# An antibody Fv against a DUF6673 domain-containing protein

The target was a DUF6673 domain-containing protein from Lachnospiraceae: MKVKLLGVTLNMNVEELANPDIAKKYEDGIARALIEIVDAGEETVGSEGIRKQCQAVIDTFEDMFGEEDTKKVLGERTNIFRCLDAFDEYVSLYSDVVTPAINERAEKYRRARLNER

The starting Fv, numbered sequentially along each chain: VH: DVQLQESGPSLVKPSQTLSLTCSVTGDSFFRSKWSWIRKFPGNRLEYMGYVSVTGKAHYNPSLKSRISITRDTSKNQYYLDLNSVTTEDTATYYCANLSYGYWGQGTLVTVSA VL: DIVLTQSPATLSVTPGNSVSLSCRASQSVDNKLHWYQQKSHESPRLLIKYASTLASGIPSRFRGRGRGTRFRLSINSVETEDFGMYFCQQSGELPFTFGGGTKLEIK

Computed backbone of the complex, before any changes:
């Protein structure tokens, strides 16, 4: 099962987020991006504040998914609402997508073991 | 350890706004879907809505004309405002994050003249 | 809204015996059904997530099963600390909803 953000399918499998190194990268990137978004909103008025907030999301996604997939999700032209919506979905990715997928795989394994008996 | 604590008045008059604060302690406020849930007399639980990490809110449609949920990331707090309350809004109010099983201790709010 | 119907409303049991609680959803929630315990004057405590996964720190005498619209919570060899209210909650569709609860009480 591939990761989806804003309906866009990315070149990362959901199971990759169960890897401890990738999970740490995911958590660290969220924490850093949120701090940058808050700081930009408090310090900067107008277009520069919008640009900084978008760039925080872009940097995080490029680090995780690469430049090509990031452009697919966020578009070629920067849009603050699209960036923030994508980031909201990204922050919920582990609890909404990864955890249910891990649980479903564990259930299939338990059923297969019971059937072998 | 993540802890959630509700604060605010325990008594609100009809037609006024009920305002509550949830303070989050511990290293988890970067998570999303910070929720308000209430428990009525008779043990009925109602999910009221949540605010996301970027401040986007999602409300129970039954409340959407009266409810506002907001956050202040720098203070590690999020808030409930419920407008135009009636005695039917008397309940124990919980802040929670259901994705992780985090719940505050709950605060009883009575709506009475 | 997805209606969750719990049964029975009250379940009386002698400690040491086993019980099973039911939750039925008005439409499929896949595996996105969770179980909570709530004792008097306490906040809810997550027991089971995603139908069958035991939450951290929860004793193995608790077990969940089900998918779609029919779910059960089992407690093997009930202990005195298990008495209280049990709620199911769905996260398959907004708004999230809770069942009406099952009161587990000493016989």
């Amino acid at each position: 099962m591939k990761v989806k953000l804003l309906g866009v399918t990315l070149n990362m499998n959901v199971e990759e987020l169960a890897n401890p190194d990738i999970a740490k990268k995911y958590e660290d990137g969220i924490a850093r991006a949120l701090i940058e978004i808050v700081d930009a909103g408090e310090e900067t008025v107008g277009s520069e504040g919008i640009r900084k907030q978008c760039q925080a999301v872009i940097d995080t996604f490029e680090d995780m998914f690469g430049e090509e997939d990031t452009k697919k999700v966020l578009g070629e032209r920067t849009n603050i609402f699209r960036c923030l919506d994508a980031f909201d979905e990204y922050v919920s990715l582990y609890s909404d997508v990864v955890t249910p997928a891990i649980n479903e795989r564990a259930e299939k394994y338990r059923r297969a073991r019971l059937n072998e008996r | 350890d993540v802890q959630l604590q509700e604060s605010g008045p325990s008594l609100v008059k009809p037609s006024q706004t009920l305002s509550l604060t949830c303070s989050v302690t511990g290293d988890s406020f970067f998570r999303s879907k910070w929720s308000w849930i209430r428990k009525f007399p008779g043990n009925r639980l109602e999910y009221m809505g949540y605010v996301s990490v970027t401040g986007k809110a999602h409300y129970n449609p039954s409340l959407k004309s009266r409810i506002s949920i907001t956050r202040d990331t720098s203070k590690n707090q999020y808030y409930l405002d419920l407008n135009s309350v009636t005695t039917e809004d008397t309940a124990t109010y919980y802040c929670a994050n259901l994705s992780y099983g985090y719940w505050g201790q709950g605060t009883l709010v009575t709506v009475s003249a | 809204d997805i209606v969750l119907t719990q049964s029975p409303a009250t379940l009386s049991v002698t400690p040491g015996n086993s019980v099973s609680l039911s939750c039925r959803a008005s439409q499929s929630v896949d595996n996105k059904l969770h179980w909570y315990q709530q004792k008097s004057h306490e906040s809810p405590r997550l027991l089971i997530k995603y139908a069958s996964t035991l939450a951290s720190g929860i004793p193995s005498r608790f077990r969940g099963r089900g998918r779609g619209t029919r779910f059960r919570l089992s407690i093997n060899s009930v202990e005195t600390e298990d008495f209280g209210m049990y709620f199911c909650q769905q996260s398959g569709e907004l708004p999230f909803t809770f069942g009406g609860g099952t009161k587990l009480e000493i016989k």

Binding was never measured, and every structure and outcome described here came from computational prediction.

## The heavy loops facing target V91 and D88

In the variant combining heavy F30I, V53I and H58Y, the predicted interaction with the target was greatly weakened. In the starting design, heavy F30 in CDR-H1 lay against target I30, and heavy V53 in CDR-H2 sat on a hydrophobic patch formed by target L34, F87 and V91. Heavy H58 had no consistent contact. The variant could not be placed reliably on the target, so its contacts could not show which substitution was responsible.

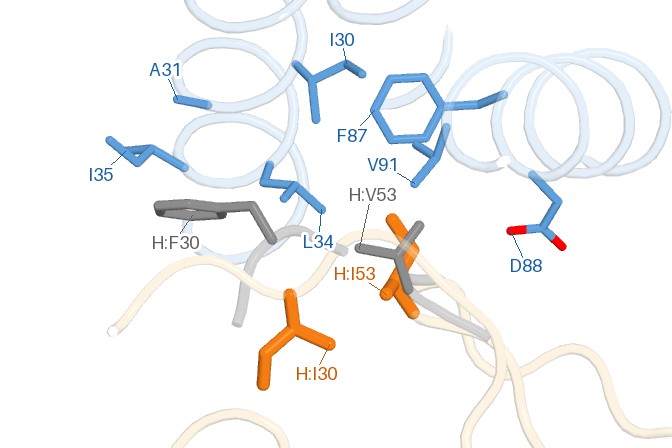
Heavy V53I and F30I near target I30, L34, F87 and V91, with old side chains in gray, new ones in orange and target residues in blue. These views use one predicted model apiece and draw its polar contacts as dashes; only those that persist from model to model count as bonds in the text.

With heavy V53P, the binder was predicted to grip the target far worse than the starting design. The valine's packing against target L34, F87 and V91 gave way to an uncertain binding position. Proline restricts the backbone and lacks an amide hydrogen, so it may have distorted the loop while covering the patch less well.

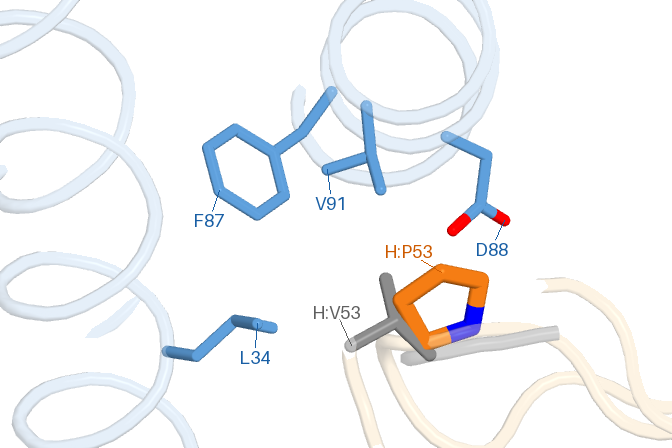
Heavy V53P beside target L34, F87, D88 and V91.

The variant with heavy V53I alone was expected to lose much of the starting affinity. It too had no dependable pose, so this substitution was enough to do large damage unaided. Isoleucine is just one methylene larger than valine, which suggested that the fit against target L34, F87 and V91 was sensitive to shape.

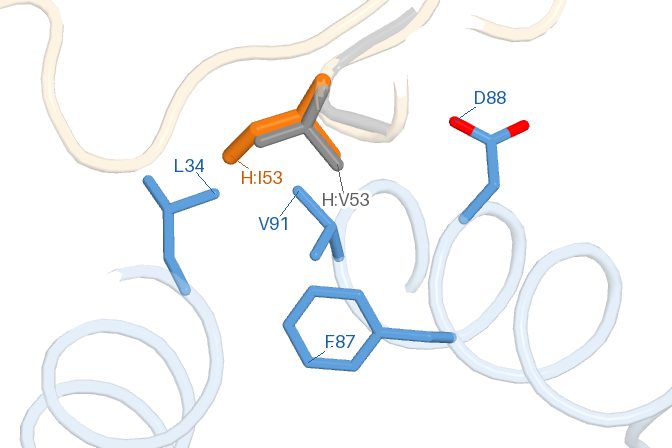
Heavy V53I with target L34, F87, D88 and V91.

Against the target, the form carrying heavy R31D, S52R and K56H performed far worse in prediction than the running best, still the starting design. Heavy R31 had only grazed target V91, but heavy S52 had hydrogen-bonded to target D88, and heavy K56 had formed a salt bridge with target D85. No trustworthy arrangement replaced these contacts. A bulky arginine may have crowded the site, and a mostly neutral histidine would be a poor salt-bridge partner, but the individual effects were not separated.

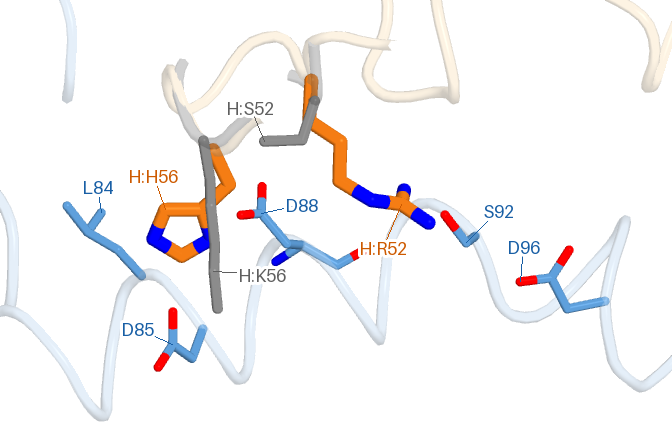
Heavy S52R and K56H, laid onto the earlier design's pose, near target L84, D85, D88 and S92.

Predicted affinity for the heavy S52T variant went up, and it became the running best. Threonine kept the serine's hydrogen bond to target D88 and also packed against that residue. Elsewhere, heavy Y100 in CDR-H3 came to rest on target S95. The added methyl group probably filled a little space while leaving the hydroxyl available to the carboxylate.

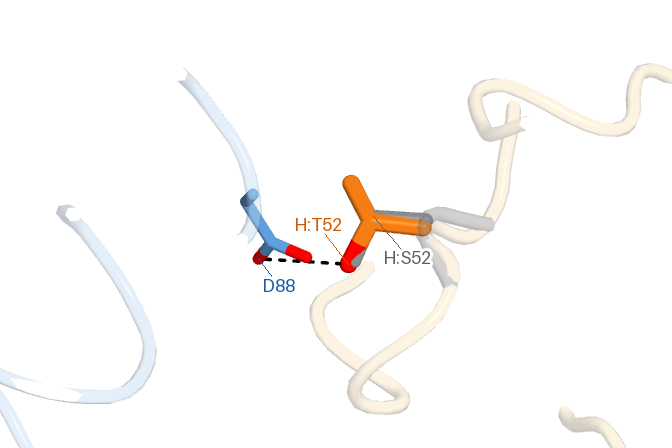
Heavy S52T next to target D88.

Given heavy S32P and light N31Q, the binder was modelled as binding more readily, and both substitutions were carried forward with heavy T52. Heavy S32 had contacted target V91, whereas the proline lay across target V91 and S92. Light N31 had had no regular partner, and the glutamine just brushed target P100 and E104. Light Y50 picked up packing against target N103 as light T53 lost it, and heavy Y100 left target S95. The proline may have stiffened CDR-H1 in a useful shape, although neither substitution was tested alone.

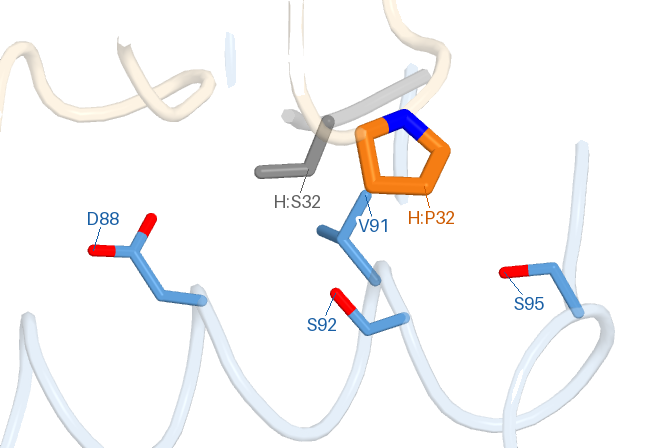
Heavy S32P among target D88, V91, S92 and S95.

When heavy V53I was made on this new running best, the computed interaction was greatly weakened. This time the complex could be interpreted, and isoleucine touched target L34, F87 and V91 just as valine had. Those contacts did not explain the loss, though the extra bulk might have shifted the loop unfavorably.

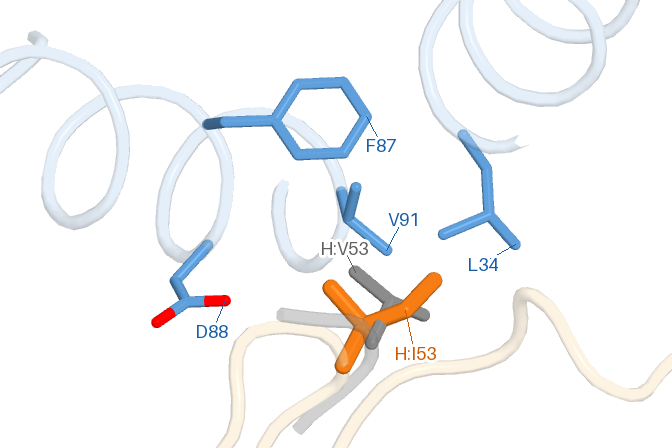
Heavy V53I against target L34, F87 and V91, with target D88 also drawn.

With heavy F30L, P32S and K33L, the binder's predicted grip was far worse than that of the running best. Heavy F30 had leaned on target I30, heavy P32 had covered target V91 and S92, and heavy K33 had formed a salt bridge with target D96. The variant's placement was unresolved. Leucine cannot pair with a carboxylate, making the missing charge a plausible cause, but removing the aromatic ring and the proline could also have mattered.

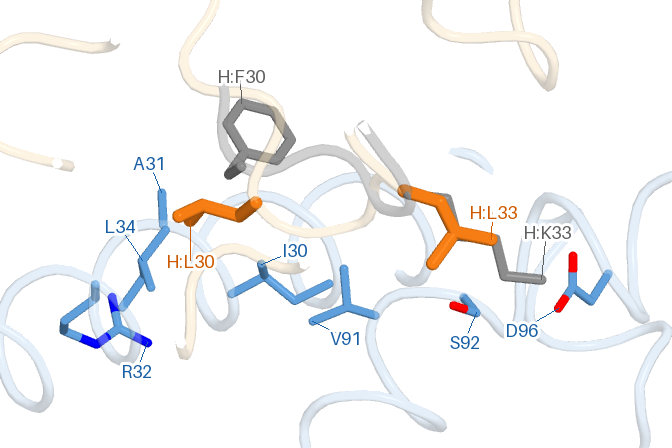
Heavy F30L and K33L, laid onto the earlier design's pose, near target I30, L34, S92 and D96.

The heavy F30Y, T52S and V53I variant was predicted to lose a great deal of affinity. Heavy Y30 reached target A31 as well as I30, while heavy S52 kept the hydrogen bond to target D88 but gave up the threonine's packing. Heavy I53 met the same hydrophobic patch as valine. Since the substitutions at heavy 52 and 53 each installed a residue already disfavored in a direct comparison, the result said little about the tyrosine.

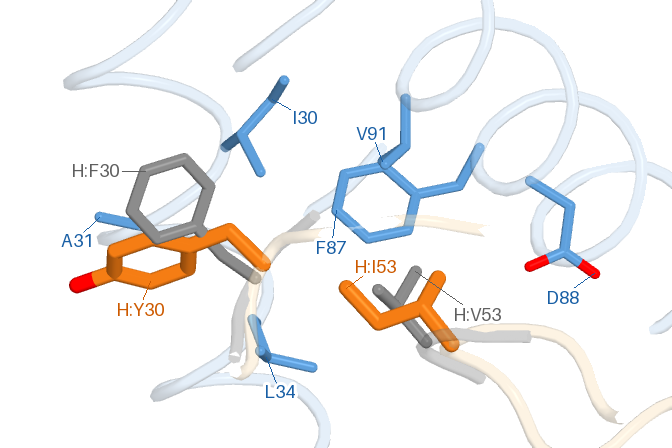
Heavy V53I and F30Y with target I30, A31, L34, F87 and V91.

The heavy T52L form performed far worse than the running best in the modelled complex. Threonine had both hydrogen-bonded to target D88 and nestled against it, whereas leucine left the binder without a well-defined position. Together with the serine, threonine and arginine variants, this suggested that the site needed a small side chain bearing a hydroxyl.

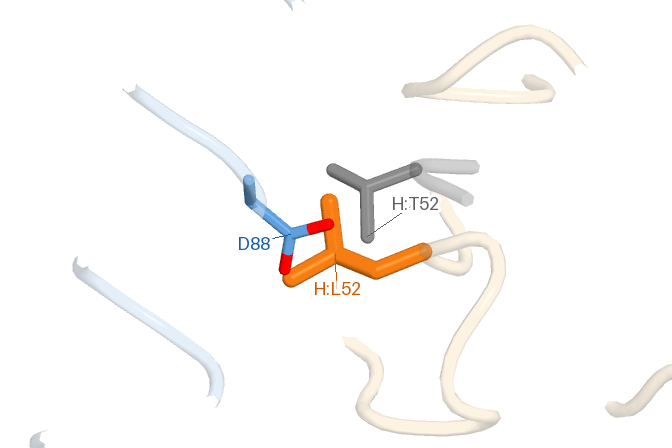
Heavy T52L next to target D88.

Predicted affinity for the heavy P32T, V53I and T54H variant went down sharply. In the running best, heavy T54 packed against target L84 and D88 and made hydrogen bonds to that aspartate, including through backbone. Heavy P32 contacted target V91 and S92, and heavy V53 occupied the hydrophobic patch. No credible pose emerged for the variant. Histidine may have fitted poorly beside target D88, but heavy V53I alone could have accounted for the decline.

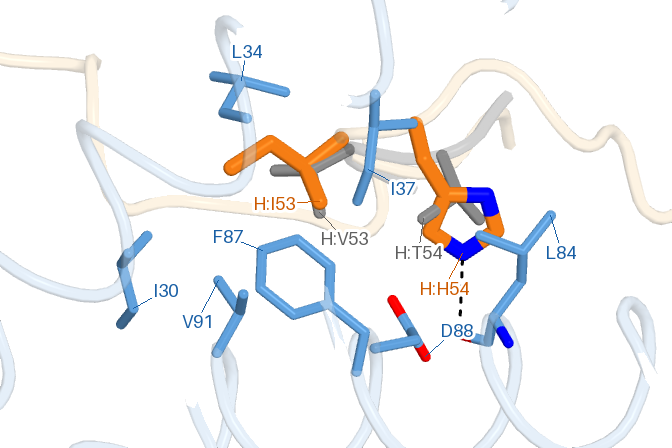
Heavy T54H and V53I near target L34, L84, F87, D88 and V91.

## The loops around target S95, D96 and N103

Carrying heavy S99D, the binder was expected to bind about as before, and the substitution was not kept. The CDR-H3 serine had only skimmed target S95, while aspartate packed against it and formed a hydrogen bond. Heavy R31 also gained a salt bridge to target E27. However, the new carboxylate sat close to target D96, and repulsion between them may have cancelled the gains.

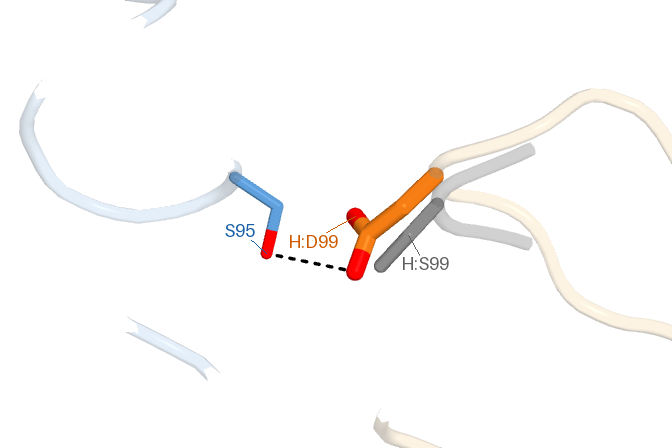
Heavy S99D beside target S95.

In the light Y50K variant, the predicted interaction was severely weakened. This CDR-L2 tyrosine had spread across target T99, P100 and N103 and hydrogen-bonded to the backbone of target S95. With lysine, the binder's position became uncertain. A flexible, charged chain was presumably a poor replacement for a broad ring on this helical surface.

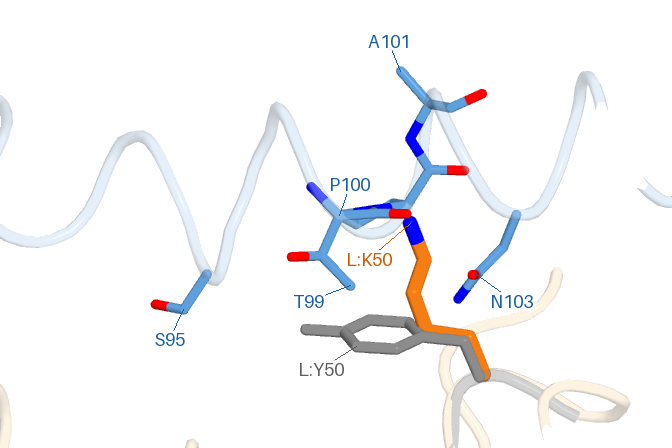
Light Y50K, laid onto the earlier design's pose, near target S95, T99, P100 and N103.

With heavy K33R, heavy H58Y and light Y50W, the binder was predicted to grip the target better, and all three entered the running best. Heavy R33 preserved the lysine's salt bridge to target D96 and added a hydrogen bond to target S92, as the wide guanidinium group allows. Light W50 retained the packing on target T99, P100 and N103, exchanging the hydrogen bond to target S95 for a backbone hydrogen bond with target N103. Heavy Y58, like the histidine, made no persistent contact.

Farther off, heavy R31 paired with target E27, heavy Y100 returned to target S95, and light S52 hydrogen-bonded to target E107. The arginine and tryptophan both offered plausible explanations, but the gain could be assigned only to the set.

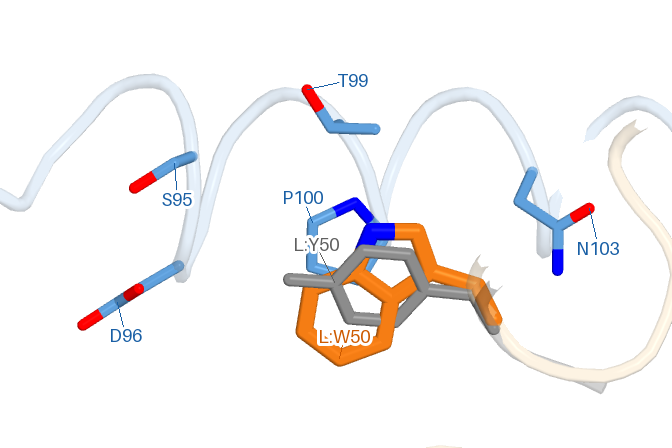
Light Y50W among target S95, D96, T99, P100 and N103.

## CDR-H2 beside target L84 and D88

The heavy T54I variant was expected to lose affinity, and the running best stayed as it was. Isoleucine maintained the packing against target L84 and D88 and also reached target F87, but the hydrogen bonds to target D88 disappeared. The additional hydrophobic contact apparently did not repay the cost of depriving a carboxylate of polar partners.

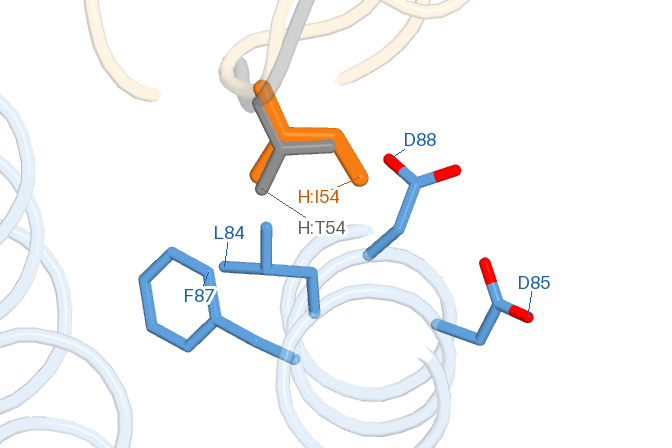
Heavy T54I with target L84, D85, F87 and D88.

## The whole interface

The best design carried heavy S32P, K33R, S52T and H58Y with light N31Q and Y50W. Its interface was modelled with confidence, and it was predicted to bind far better than the starting design.

Its sequence: VH: DVQLQESGPSLVKPSQTLSLTCSVTGDSFFRPRWSWIRKFPGNRLEYMGYVTVTGKAYYNPSLKSRISITRDTSKNQYYLDLNSVTTEDTATYYCANLSYGYWGQGTLVTVSA VL: DIVLTQSPATLSVTPGNSVSLSCRASQSVDQKLHWYQQKSHESPRLLIKWASTLASGIPSRFRGRGRGTRFRLSINSVETEDFGMYFCQQSGELPFTFGGGTKLEIK

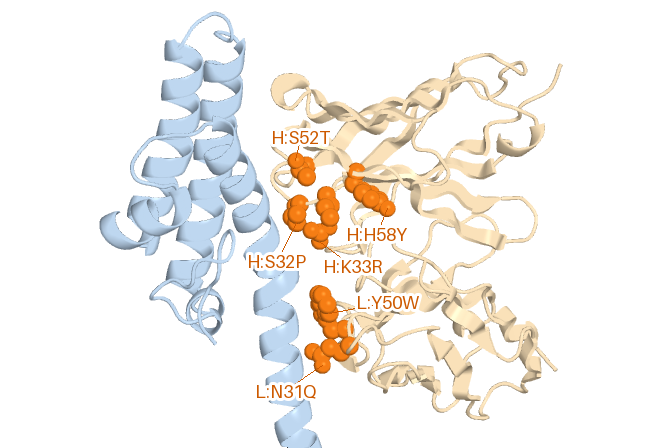
The whole final complex, with the target in pale blue, the binder in pale orange and side chains that differ from the start as orange spheres.

The predictions favored a closely fitted CDR-H2: valine at heavy 53 against target L34, F87 and V91, flanked by threonines at heavy 52 and 54 that hydrogen-bonded to target D88. They also favored an aromatic ring at light 50 over target T99, P100 and N103. Tryptophan there, proline at heavy 32 and arginine at heavy 33 opposite target D96 all belonged to improved designs, though only in combinations. Around this core, heavy F30 covered target I30, heavy T73 met target L34 and V38, and the positive charges of heavy R31, heavy K56 and light R67 paired with target E27, D85 and E104, respectively.

The predictions argued against isoleucine or proline at heavy 53, hydrophobic replacements for the hydroxyl-bearing residues at heavy 52 and 54, and lysine at light 50. An acidic residue at heavy 99, near target D96, brought no net benefit.